A minibinder against an OmpA family protein

The starting design was a 75-residue minibinder with a helix and four strands, seated against an extended strand of an OmpA family protein from Pseudomonadota. All structures and outcomes here were computed rather than measured, and real binding may differ.

Target sequence: MTTGGKEVWVRVDPEIFSAPTQSYKLSIVEVAALKQVVTANKLLEELDKNGFIALYINFDTGKWDLKADGQATVREIAAALKSAPALKIAIEGHTDNVGQAAANKTLSQRRAQSVMAAIVAGGVDAGRLSAAGFGQERPVADNRGEEGRSKNRRVELVKR

Starting binder: QEYKRREVDVGKYNKSDSMEEVAELIIKDIKRILGEEALKEMIYNAYEDEIDGKPTWVFFFRLNNHLFVDVIIIL

The binder's first and fourth strands made backbone hydrogen bonds along the target strand Y24 to E30, while its helix covered target Y24, L26 and I28. Its middle strands faced the target loops around V98 and R144. Each round applied replacements to the best design so far, called the reference.

Round 1 tried H66Y, which was predicted to bind about as well as the reference. In this binder loop, tyrosine kept the backbone pairing with target V31 and traded histidine's additional hydrogen bond there for contact with target A33. The reference stayed.

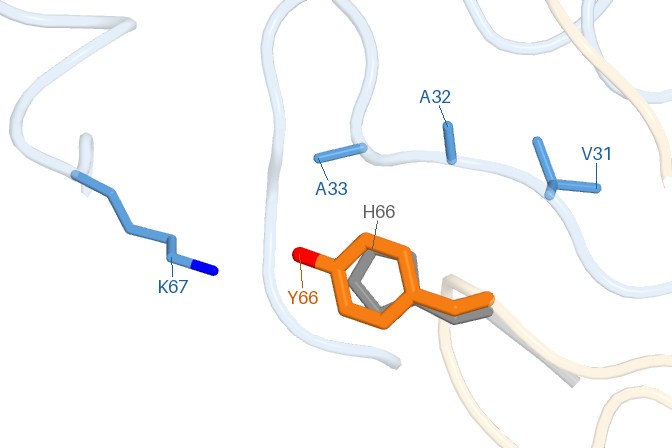
H66Y beside target V31, A32 and A33, with the old side chain gray, the new one orange and target residues blue. Only one of the repeated predictions is pictured each time, with dashes for its possible hydrogen bonds; the text follows the consensus of the predictions, so the two can differ.

In round 2, D29S+E41F+R62Y yielded a looser predicted binder. Binder D29 had hydrogen-bonded to target Y24 from the helix, binder R62 had formed a salt bridge with target D96, and binder E41 had no steady partner. The variant could not be placed reliably, so blaming the loss of those polar pairings is only an inference.

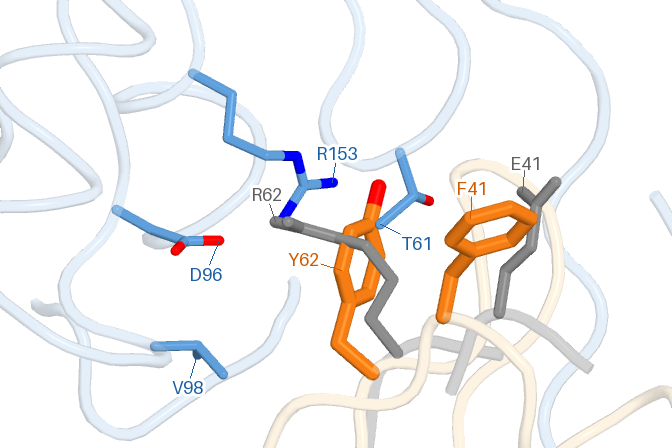
R62Y and E41F, shown with target T61, D96, V98 and R153.

Round 3 set N45Q against the reference, and the predicted advantage went to the variant by a wide margin. On the second strand, the longer amide kept asparagine's hydrogen bonds to the backbone of target N97 and G99. Nearby, binder D49 gained a salt bridge to target R144, and binder V58 replaced F60 against that arginine, so the benefit may have come from resettling the whole patch. N45Q was carried forward.

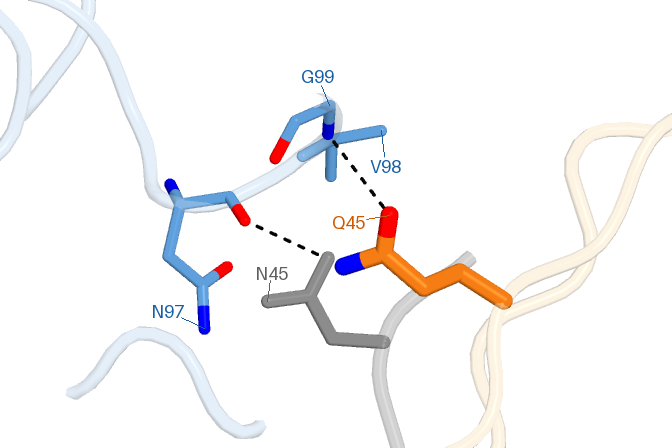
N45Q with target N97, V98 and G99.

On the round 4 prediction, R6Y would leave binding about the same. This first-strand position kept its backbone pairing with target I28 while its side chain shifted from target I28 to E30, suggesting that the backbone mattered more. It was not kept.

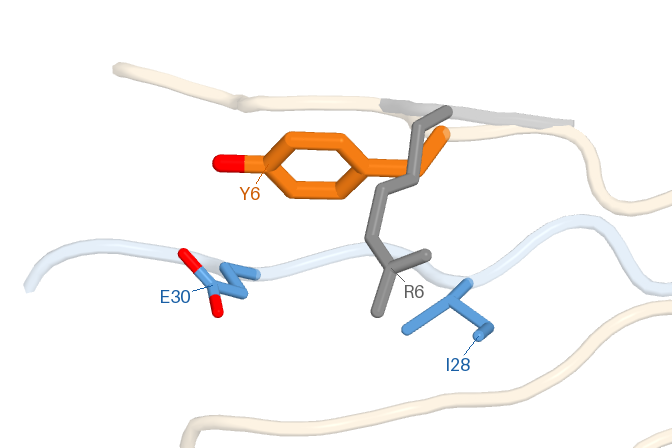
R6Y with target I28 and E30.

Round 5, R5T+D49K+L67F, was a large predicted regression. Binder R5 and D49 had formed salt bridges with target E147 and R144, and binder L67 had rested on target E30. No trustworthy pose emerged. Threonine removes a charge and lysine could repel the arginine, but the replacements were not tested separately.

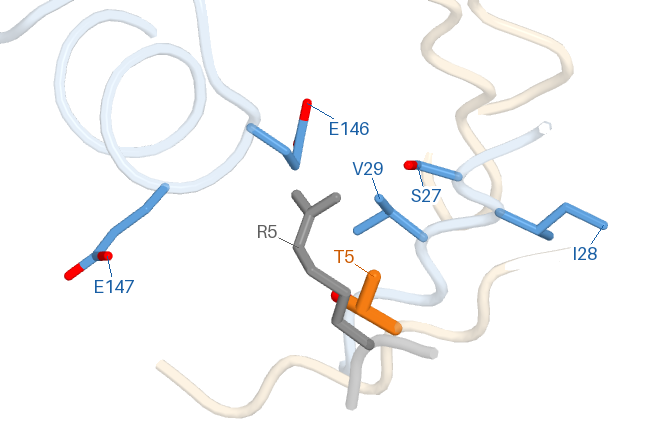
R5T with target S27, V29 and E147.

Versus the reference, N14P+F60L in round 6 was predicted to bind better. On the third strand, leucine kept phenylalanine's contacts with target V98 and R149 and added R144; the loop proline, like the asparagine, only grazed the target near P20. Backbone pairing with target Y24 moved from binder G11 to V10. Neither replacement could be credited alone, and both were carried forward.

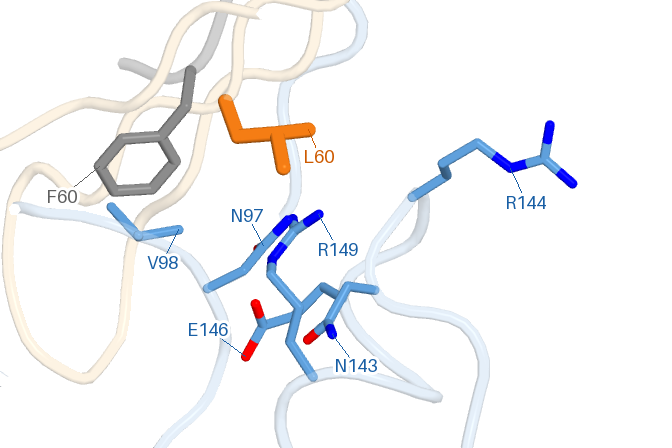
F60L with target V98, R144 and R149.

Y3I, applied in round 7, yielded a looser binder in the model. The tyrosine, just before the first strand, had lain across target V29, V31, E146 and E147 and hydrogen-bonded to S150. Isoleucine retained only target V31 and E147, probably because it lacks the ring's reach and the hydroxyl.

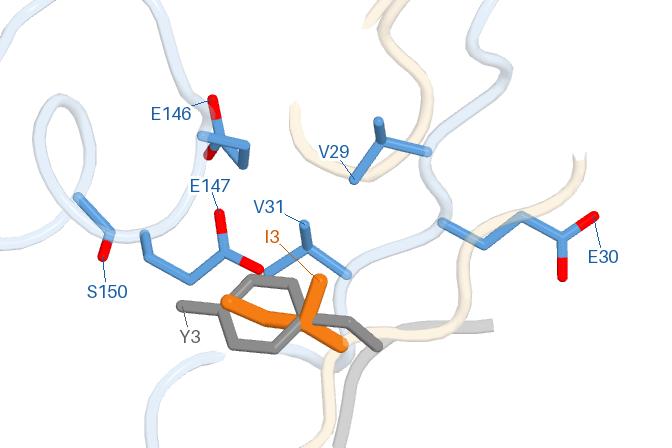
Y3I with target V29, V31, E146, E147 and S150.

Round 8 compared V71S with the reference, which held a large predicted advantage. The fourth-strand valine had nestled against target Y24 and L26, whereas serine hydrogen-bonded to the backbone of target K25. That bond was apparently poor compensation for the lost hydrophobic packing.

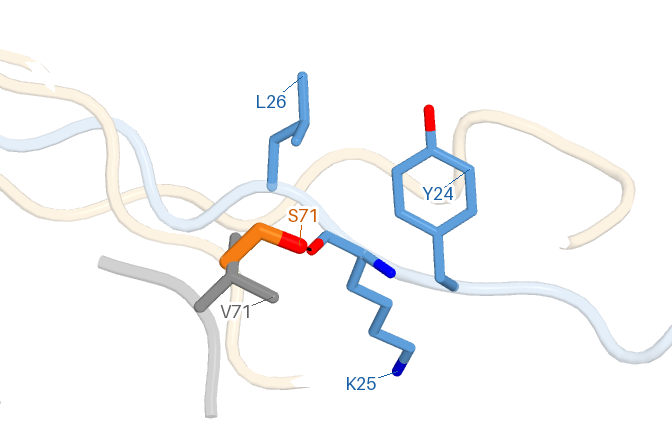
V71S with target Y24, K25 and L26.

As modelled in round 9, I43E+H66D would make binding much weaker. The second-strand isoleucine had packed against target V98, which glutamate scarcely reached. Aspartate kept the backbone pairing with target V31 but lost histidine's additional hydrogen bond and its contact with target A33. Either loss could have contributed.

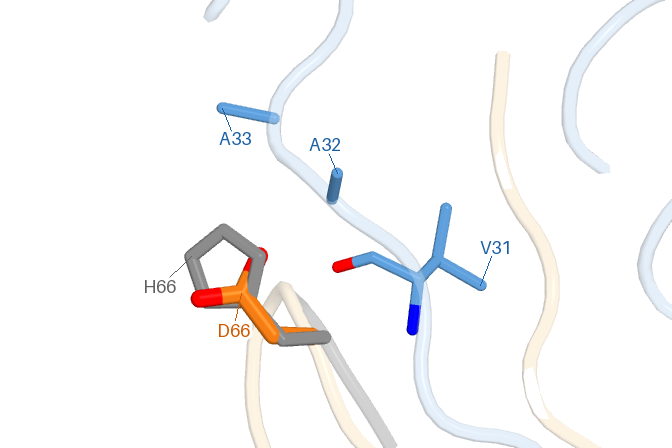
H66D with target V31, A32 and A33.

Round 10, Y3I+D9H+V58F, was a predicted step back from the reference. Isoleucine again covered less than tyrosine, and histidine only brushed target K25, where aspartate had packed. The new third-strand phenylalanine met target R144, which lost its contacts with binder D49 and L60. Y3I had been unfavorable alone, so the others' effects remained unclear.

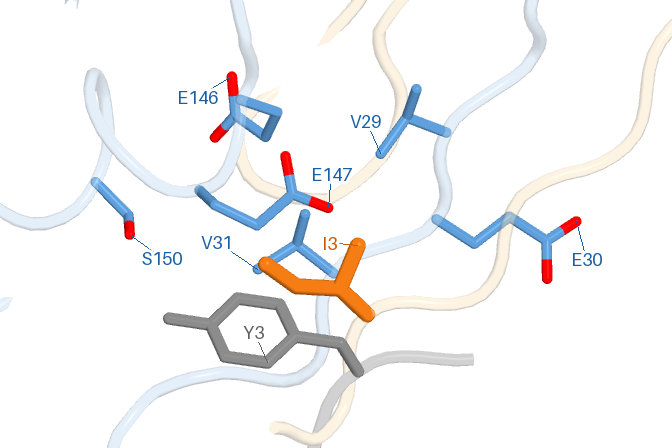
Y3I with target V29, V31, E147 and S150.

Versus the reference, M42L+V58F in round 11 was expected to bind far worse. Binder loop position 42 had no steady target contact before or after. Phenylalanine again leaned on target R144, which valine had not steadily touched in this reference, and the binder's D49 salt bridge and L60 contact there disappeared. The ring may have crowded out better partners.

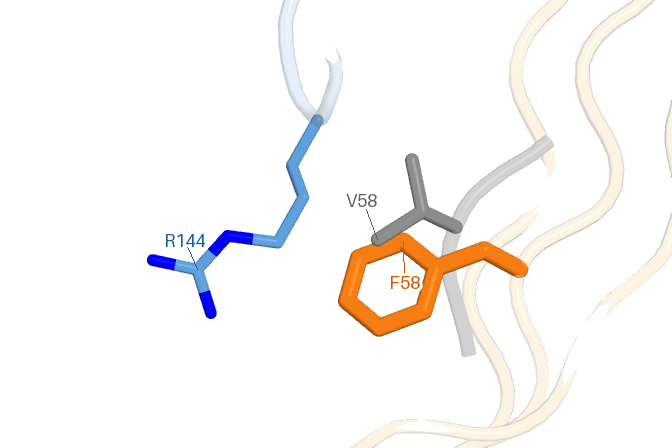
V58F with target R144.

In round 12, Y3I+I51L yielded a much looser predicted binder. Binder position 3 again lost target V29, E146 and S150, while either side chain at position 51 only skirted target R144. The drop exceeded that for Y3I alone, implying an added cost from I51L, though the contacts offered little explanation beyond binder L60 leaving target R144.

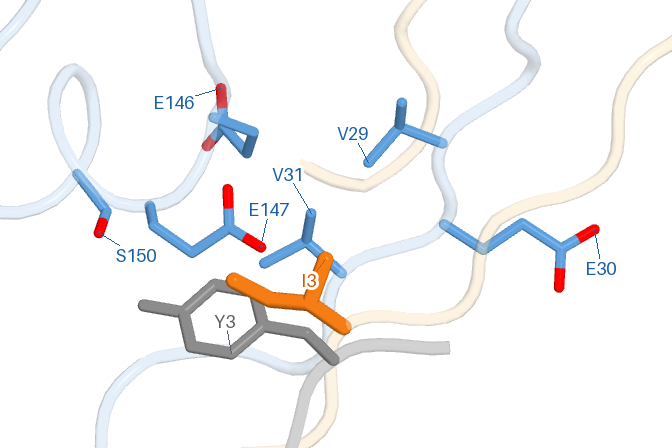
Y3I with target V31, E146, E147 and S150.

Round 13 set D9H+Q45N+H66E against the reference, and the computed advantage went to the variant. Histidine lay against target K25 as aspartate had, and binder E7 gained a salt bridge to that lysine. Glutamate kept the backbone pairing with target V31, packed against V31 and A32, and hydrogen-bonded to the backbone of A33. The restored asparagine kept only its bond to target N97, so gains elsewhere may have outweighed a cost there. All three were carried forward.

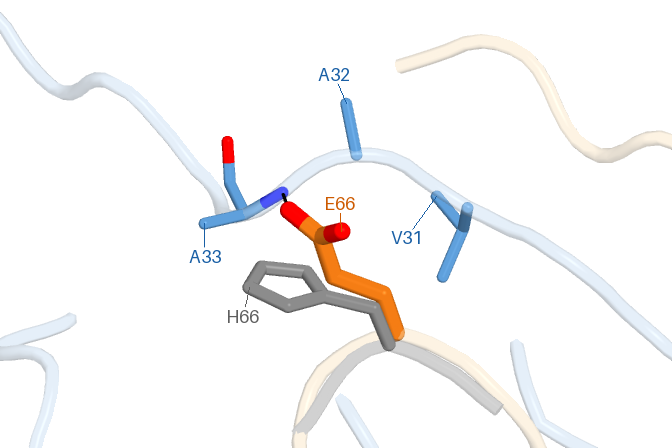
H66E with target V31, A32 and A33.

On the round 14 prediction, R6S+I43M+D49W would make binding far weaker. Serine lost arginine's backbone pairing and packing with target I28, methionine gave up isoleucine's packing against target T61 and V98, and tryptophan touched target R144 without the salt bridge. Binder Y3 also left the target helix. With several sites disturbed, no single cause stood out.

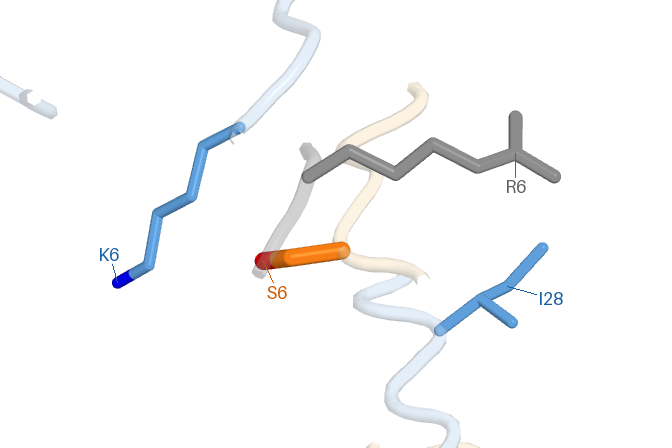
R6S with target K6 and I28.

Round 15, Y3E+P14K+L60Q, was a steep predicted regression. Glutamate kept target V29 and V31 but lost E146, E147 and S150, plausibly through repulsion between acids. Glutamine exchanged leucine's packing against target V98 and R144 for hydrogen bonds to N97 and the N143 backbone. Lysine, like proline, stayed at the fringe of the interface.

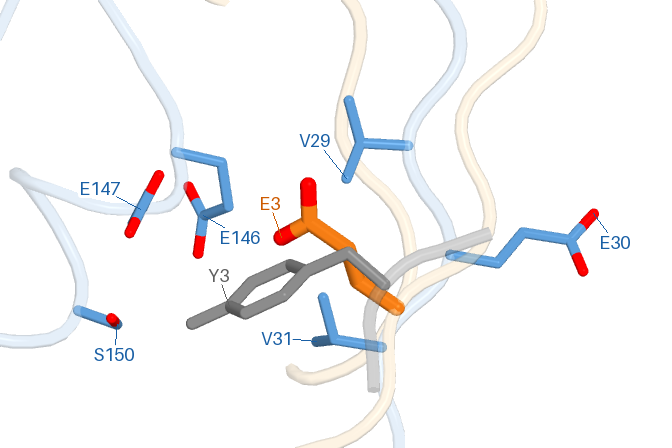
Y3E with target V29, V31, E146, E147 and S150.

Versus the reference, E7Y in round 16 was predicted to bind far worse. The first-strand glutamate's salt bridge with target K25 vanished, and tyrosine instead contacted target M1 and I28 and paired with the I28 backbone. That had been the partner of binder R6, which suggests the strand slipped out of register.

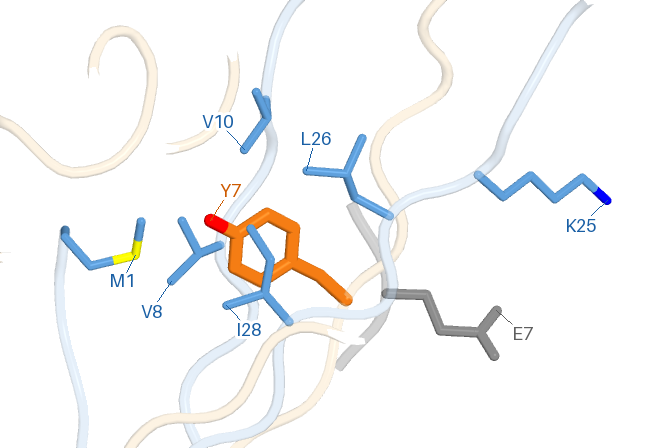
E7Y with target M1, K25, L26 and I28.

The best design came from round 13 and differed from the start by D9H+N14P+F60L+H66E, position 45 having returned to asparagine. It was predicted to bind far better than the start, with a confidently modelled interface.

Final binder: QEYKRREVHVGKYPKSDSMEEVAELIIKDIKRILGEEALKEMIYNAYEDEIDGKPTWVFLFRLNNELFVDVIIIL

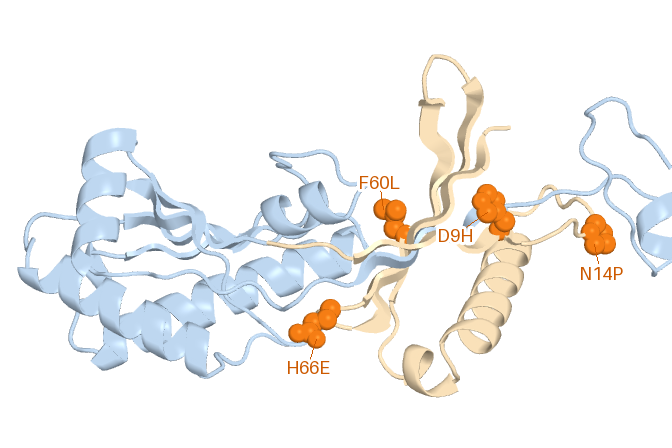
The whole final complex, with the target pale blue, the binder pale orange and side chains that differ from the start as orange spheres.

The predictions favored a binder that pairs with the target strand through the backbone of binder positions 4, 6, 8, 10, 68 and 70. Around that frame, they favored tyrosine at 3 to span target V29 and the helix at E147, and a hydrophobic side chain such as valine at 71 against target Y24 and L26. An amide at binder 45 suited the backbone of target N97, with glutamine preferred when tested alone. The best design also matched charges, placing binder R5, E7, D49 and D70 opposite target E147, K25, R144 and R149 respectively.

Isoleucine at binder 43, proline at 14, leucine at 60 and glutamate at 66 had support only from combined replacements. The predictions argued against giving up the binder's tyrosine at 3, putting serine at 71 or swapping the acid at 7 for an aromatic ring and, less directly, against removing the acid at 49 or adding bulk at 58 beside target R144.